Student: The target is the polymerase nucleotidyl transferase domain-containing protein from an uncultured bacterium.
Target sequence: MDRDKLLWVLKELKLPKGEYVVFGGSVLVREGIRQGDDIDIFVTKPLYRKLKHERGWHEQWPKKGDPPLLEAIVERVAVHAFYDWQKRDEWGPDVPKLIKYAKRQDGFPFMELRDMYDWKKLCNRLKDMRDVFLIRKHWAANKEGRP
Starting binder, the first incumbent: NSPEESAALFKSLSRDTKNEVMERADKQAPKYAELFFNALEKLEADVKNGEPFSETGVEFAIAVKNKDIDKVIELAIKMQ

Structure prediction before any mutation:
Amino acid sequence: MDRDKLLWVLKELKLPKGEYVVFGGSVLVREGIRQGDDIDIFVTKPLYRKLKHERGWHEQWPKKGDPPLLEAIVERVAVHAFYDWQKRDEWGPDVPKLIKYAKRQDGFPFMELRDMYDWKKLCNRLKDMRDVFLIRKHWAANKEGRP
Amino acid sequence: NSPEESAALFKSLSRDTKNEVMERADKQAPKYAELFFNALEKLEADVKNGEPFSETGVEFAIAVKNKDIDKVIELAIKMQ
Repeated sequence: MDRDKLLWVLKELKLPKGEYVVFGGSVLVREGIRQGDDIDIFVTKPLYRKLKHERGWHEQWPKKGDPPLLEAIVERVAVHAFYDWQKRDEWGPDVPKLIKYAKRQDGFPFMELRDMYDWKKLCNRLKDMRDVFLIRKHWAANKEGRP
Repeated sequence: NSPEESAALFKSLSRDTKNEVMERADKQAPKYAELFFNALEKLEADVKNGEPFSETGVEFAIAVKNKDIDKVIELAIKMQ
């Protein structure tokens, strides 16, 4: 999934303004840093409850102790909606605040790349380490990012 | 090498060591940083699946631990 596909799927979802923010690997996809597979969004609890009862959205329970998520498939792209994040690391984003203050980028609400970078630096997964490296290279190439 | 020994070896690769090796491999050529991450991801998959590393995978992990950049690159290519 490239940037154009990402934006096309977000447009097709027709999600209500002010009720969600795009996060995760899609932030890097929008910046042209890498391609992605899924689209991850944080949603408000009211939006989560609304989507849970809509056709095309299916609730999943990934791991013991983790909050559930909703999945929709749009043109072979999985979209995952979360109202909260994993609790096992004893840290996570303030989801209501992220949604409330999200700025529009390419017409949709995205987490800032800098915030996603800071979050991934705290993660222990190898794929987050790769993303931190890719973001640093991206900023170095543009001379406007933070190394 | 047993699955348990492979998992322990992988866990012994600190974040700082992986970052240093990655930066040094990238300094030689951008493609080497990509090969390094691809090789690490293969080891991670083995650990998740409860599988032992290949002989090459063990050598790669040891080279990473020892910060032997030339050996890391050589073995990462071989693991492709």
Every structure and every effect on binding discussed here is a computer prediction; none has been measured. Now take phenylalanine in place of Leu40, in the binder's third helix. Does that swap do anything to binding at all?

Tutor: Yes, it is predicted to weaken it, and by a large margin, so the incumbent stays. Leu40 rests against the target's Leu126. Phe40 still does, and also reaches the target's Met129, but the binder's Lys18 loses its contact with Met129 and Asn38 loses its hydrogen bond to the target's Arg130. A new salt bridge from the binder's Glu34 to Arg130 doesn't make up for this. Perhaps the bulkier ring disturbs its surroundings.

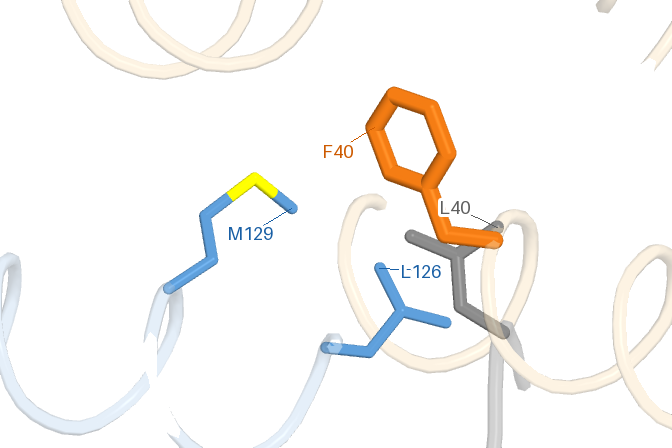
Phenylalanine (orange) in place of Leu40 (gray), with the target's Leu126 and Met129 in blue. Here and below, any dashes link polar atoms that lie close in one sampled model; some don't hold up in repeat predictions, and the text doesn't count them.

Student: Next, three swaps together: lysine in place of Arg15 and aspartate in place of Asn19, both in the second helix, and aspartate in place of Asn38 in the third. Describe how this design binds compared with the incumbent.

Tutor: It is predicted to bind more tightly, and all three swaps carry forward. Arg15 hydrogen-bonds to the target's Asn124 and to the backbone of its Lys121; Lys15 instead lies against Asn124 and Met129. Residue 19 makes only slight contact with Met129 either way. At 38, a hydrogen bond to the target's Arg130 becomes a salt bridge. Pairing opposite charges there may help, but the swaps came together, so none can claim the credit.

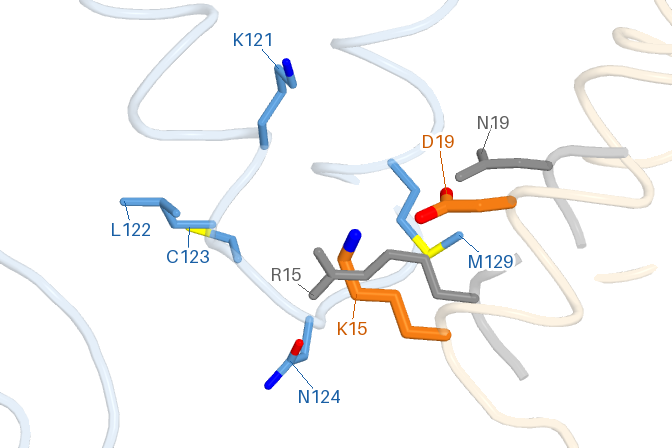
Lysine in place of Arg15 and aspartate in place of Asn19, with the target's Lys121, Leu122, Cys123, Asn124 and Met129.

Student: With arginine back in place of Lys15, aspartate in place of Glu41 and asparagine in place of Glu44, is binding tightened or loosened?

Tutor: Loosened, by the look of the prediction, and the incumbent stays. Arg15 trades Lys15's contacts with Asn124 and Met129 for a hydrogen bond to the backbone of the target's Cys123. Asp41 keeps Glu41's salt bridge with Arg130 but loses its contact with Leu126, plausibly because its side chain is shorter. Asn44 still touches Leu126, as Glu44 does. This design can't say which swap matters most.

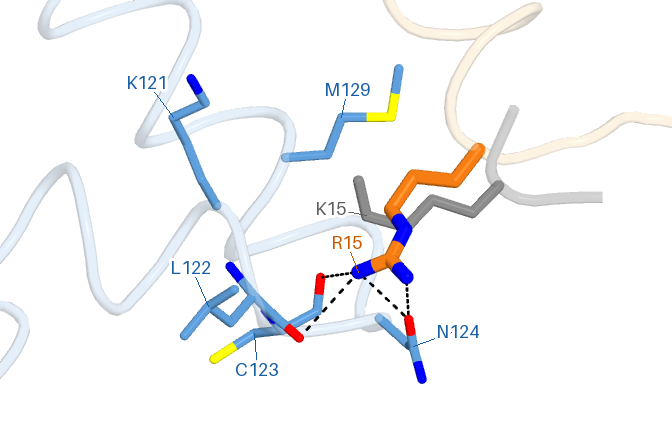
Arginine in place of Lys15, with the target's Lys121, Leu122, Cys123, Asn124 and Met129.

Student: Judge lysine in place of Glu34, in the third helix: does binding to the target drop?

Tutor: Yes, it is predicted to drop, so Glu34 stays. Glu34 only grazes the target's Arg130 and Phe133, and Lys34 grazes Arg130 alone. The contacts are slight, so charge is the likelier reason: the swap puts a positive side chain beside a positive arginine.

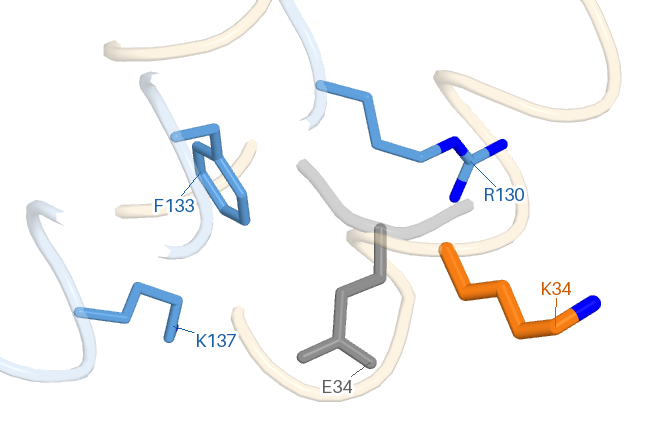
Lysine in place of Glu34, with the target's Arg130, Phe133 and Lys137.

Student: The incumbent has changed since phenylalanine was tried in place of Leu40. Does that swap do anything to binding now?

Tutor: Yes, it is again predicted to weaken it greatly, and Leu40 stays. Both side chains lie against the target's Leu126, so the contacts don't explain the loss. What the repeat does show is that the penalty appears with either set of neighbors.

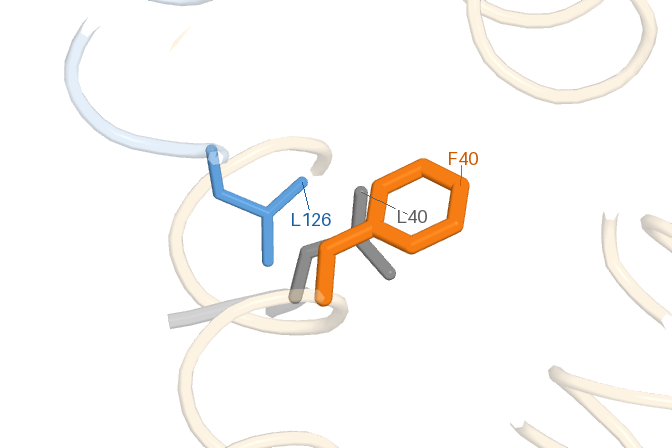
Phenylalanine in place of Leu40 in the newer incumbent, with the target's Leu126.

Student: Describe how the design with glutamine in place of Phe37, also in the third helix, binds compared with the incumbent.

Tutor: It is predicted to bind far more weakly, and the incumbent stays. Phe37 lies across the target's Met129, Arg130 and Phe133. With Gln37, the model no longer settles on a trustworthy way to dock. The likely reason is that a polar side chain is a poor substitute for an aromatic ring against such greasy neighbors.

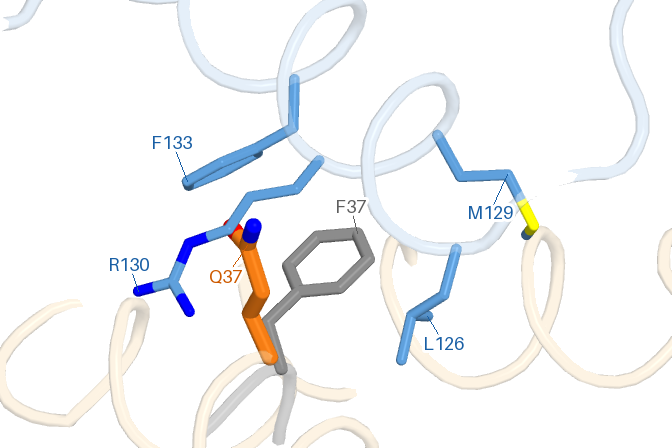
Glutamine in place of Phe37, laid onto the earlier design's pose, with the target's Leu126, Met129, Arg130 and Phe133.

Student: With valine in place of Ala33 and lysine in place of Glu34, is binding tightened or loosened?

Tutor: Seemingly neither: the prediction is about level, and the incumbent stays. Val33 touches the target's Phe133, as Ala33 does, and Lys34 again grazes Arg130. Since lysine at 34 alone is predicted to cost binding, valine may be offsetting that cost, perhaps by offering Phe133 more nonpolar surface.

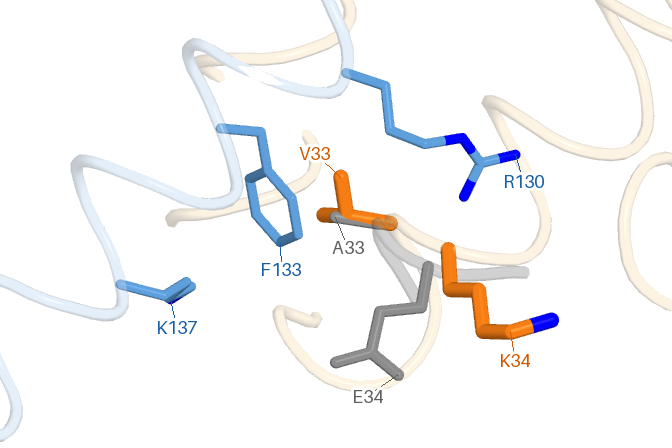
Lysine in place of Glu34 and valine in place of Ala33, with the target's Arg130, Phe133 and Lys137.

Student: Judge this design: glutamate in place of Lys15, valine in place of Pro30 in a loop, and lysine in place of Glu41. Does binding drop?

Tutor: Yes, the predicted drop is large, and the incumbent stays. No reliable docked arrangement emerges, so there are no new contacts to read. At stake are Lys15's contacts with Asn124 and Met129, Pro30's faint touch on the target's Lys137, and Glu41's contact with Leu126 and salt bridge with Arg130. Lysine at 41 would set like charges against each other, a plausible contributor, though the swaps aren't separated.

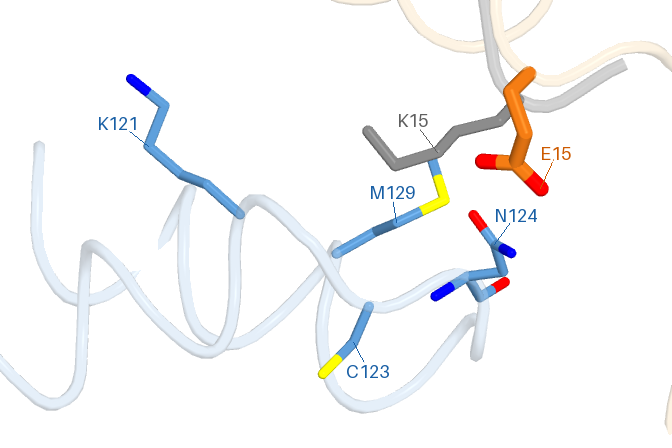
Glutamate in place of Lys15, laid onto the earlier design's pose, with the target's Lys121, Cys123, Asn124 and Met129.

Student: Do serine in place of Glu34, tyrosine in place of Leu40 and leucine in place of Glu44 do anything to binding?

Tutor: Yes, together they are predicted to weaken it severely, and the incumbent stays. Again the model finds no dependable pose. Leu40 and Glu44 both lie against the target's Leu126, while Glu34 is marginal. Tyrosine at 40 is a reasonable suspect, since phenylalanine, another large ring, does badly there alone, but this design can't prove it.

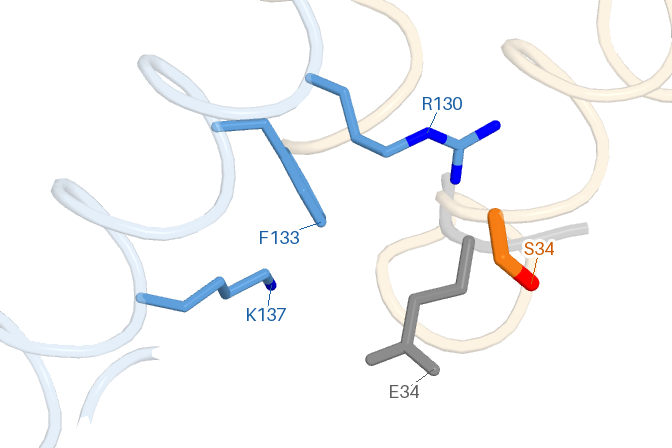
Serine in place of Glu34, with the target's Arg130, Phe133 and Lys137.

Student: Describe how the design with serine in place of Lys15 and phenylalanine in place of Glu34 binds compared with the incumbent.

Tutor: Far more weakly, according to the prediction, and the incumbent stays. Ser15 hydrogen-bonds to the target's Asn124 but no longer touches Met129, probably because it is too short. Phe34 only skims Arg130. Elsewhere, Glu41 loses its contact with Leu126, while the binder's Asp19 and Glu23 pick up the target's Arg136, Asp19 through a salt bridge. The two swaps can't be told apart.

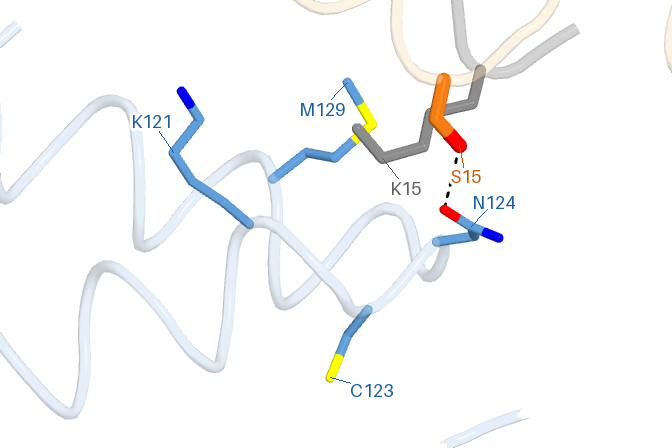
Serine in place of Lys15, with the target's Lys121, Cys123, Asn124 and Met129.

Student: With asparagine in place of Glu44 as the only swap, is binding tightened or loosened?

Tutor: Loosened, the prediction suggests, so Glu44 stays. Both side chains touch the target's Leu126, so the contacts don't account for it; the lost negative charge or the shorter side chain might. It also means this swap may have contributed to the earlier loss, when it came with changes at 15 and 41.

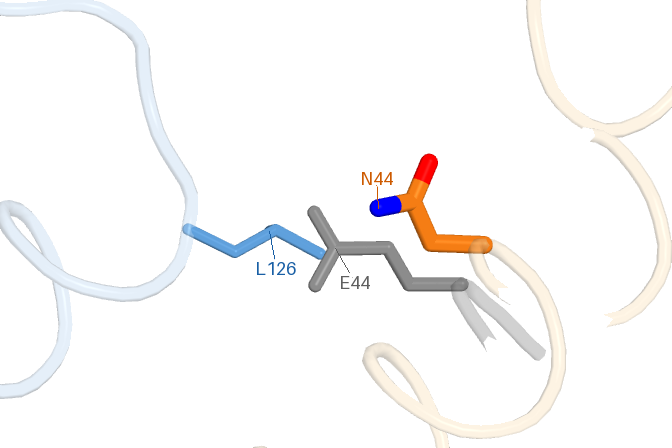
Asparagine in place of Glu44, with the target's Leu126.

Student: Judge tryptophan in place of Phe37: does binding to the target drop?

Tutor: No, it is predicted to climb, and Trp37 joins the incumbent. Like Phe37, it lies against the target's Met129, Arg130 and Phe133. Lys15 also gains a hydrogen bond to the backbone of Cys123. This is a lone swap, so the gain belongs to it; the larger aromatic surface is the likely reason.

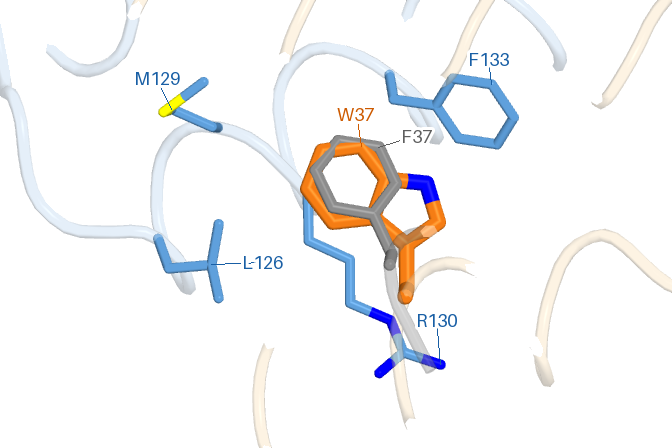
Tryptophan in place of Phe37, with the target's Leu126, Met129, Arg130 and Phe133.

Student: Do arginine in place of Met22, in the second helix, and serine in place of Asp38 do anything to binding?

Tutor: Yes, the pair is predicted to weaken it greatly, and the incumbent stays. The model offers no convincing pose. Met22 has only a light touch on the target's Phe133, whereas Asp38 holds a salt bridge with Arg130 that uncharged serine cannot form. That loss probably hurts, but the swaps were not tested apart.

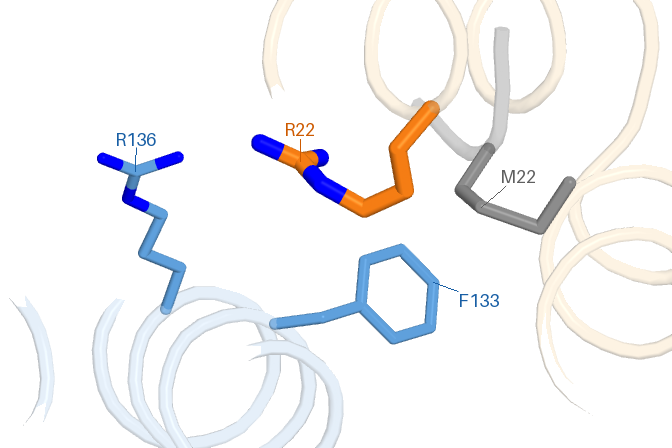
Arginine in place of Met22, with the target's Phe133 and Arg136.

Student: Describe how the design with tyrosine in place of Glu34 and valine in place of Leu40 binds compared with the incumbent.

Tutor: It is predicted to bind much more weakly, and the incumbent stays. The docked arrangement is lost once more. Glu34 merely brushes Arg130, while Leu40 rests on Leu126. Valine is nonpolar too, but smaller, so it may fill that spot less well; tyrosine at 34 could equally be to blame.

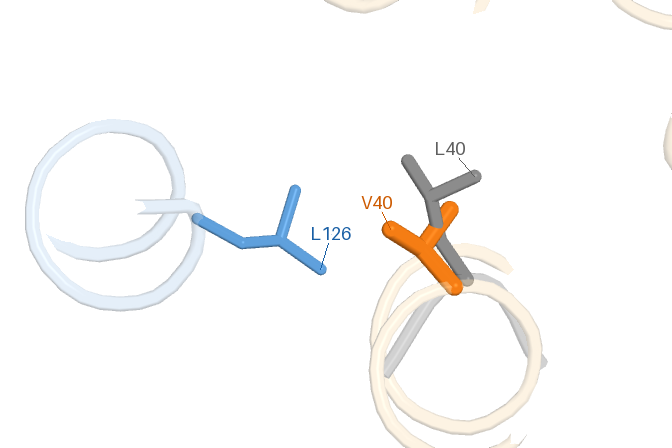
Valine in place of Leu40, laid onto the earlier design's pose, with the target's Leu126.

Student: With isoleucine in place of Lys18, in the second helix, and tyrosine in place of Ala33, is binding tightened or loosened?

Tutor: Tightened, by the look of the prediction, and both swaps carry forward. Ile18 keeps Lys18's contact with the target's Met129. Tyr33 still meets Phe133 and now reaches Leu134 and Lys137 as well, while Met22 sits more firmly against Phe133. Tyrosine's larger surface is a likely help, but the two swaps share the credit.

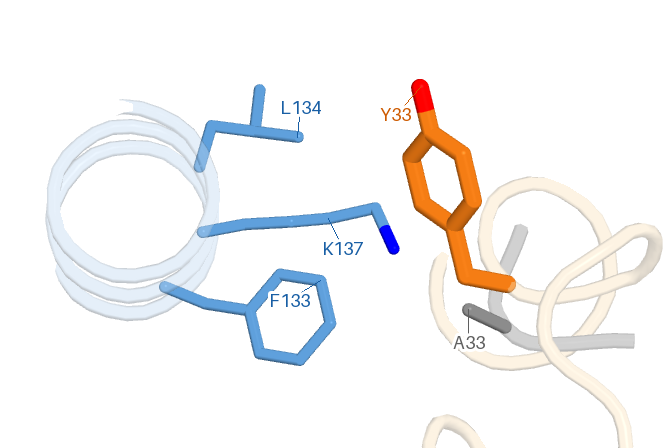
Tyrosine in place of Ala33, with the target's Phe133, Leu134 and Lys137.

Student: Judge phenylalanine in place of Leu40 together with isoleucine in place of Glu41: does binding drop?

Tutor: Yes, a large drop is predicted, and the incumbent stays. Phe40 still touches Leu126. Ile41 touches Arg130 but, having no charge, gives up Glu41's salt bridge, and its contact with Leu126 goes too. Met22's contact with Phe133 and Asp38's salt bridge also disappear. Phenylalanine at 40 is costly alone, so isoleucine's share is unclear.

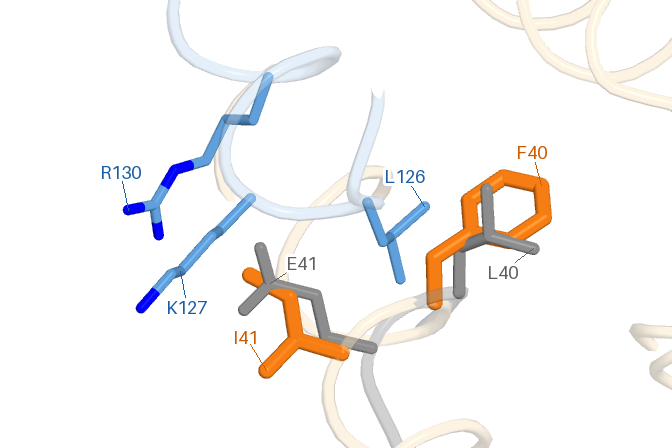
Isoleucine in place of Glu41 and phenylalanine in place of Leu40, with the target's Leu126, Lys127 and Arg130.

Student: Which design is the overall best, then?

Tutor: The incumbent with Lys15, Ile18, Asp19, Tyr33, Trp37 and Asp38, which is predicted to bind far better than the starting design.
Best design: NSPEESAALFKSLSKDTIDEVMERADKQAPKYYELFWDALEKLEADVKNGEPFSETGVEFAIAVKNKDIDKVIELAIKMQ

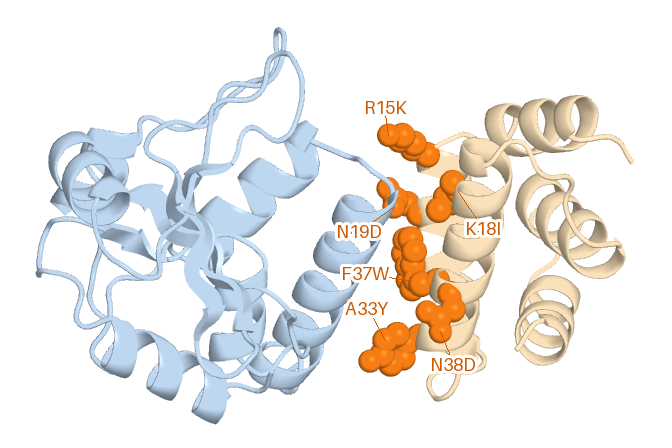
The whole complex, target in pale blue and binder in pale orange, with the side chains that differ from the start as orange spheres.

Student: So what does this target want from a binder?

Tutor: The predictions favor two binder helices laid against the target's Leu126, Met129, Arg130, Phe133, Leu134 and Lys137, a greasy strip edged with positive charge. Position 37 wants a broad aromatic: tryptophan beats phenylalanine, and glutamine fails. Position 40 wants leucine; phenylalanine fails alone, and tyrosine and valine fail in company. Tyrosine at 33 and isoleucine at 18 look good as a pair, with Met22 beside them on Phe133.

Around that strip, acids suit the target's positive charges. Asp38 and Glu41 pair with Arg130, and Asp26, never varied, pairs with Lys137. Every replacement tried at 41 lost, though always alongside other swaps. Keep Glu44, since asparagine alone costs binding, and keep Glu34, where lysine alone does too. Lysine is the best choice seen at 15, though its rivals were never tested alone. Above all, avoid a polar side chain at 37, a large ring at 40, and positive charge facing Arg130.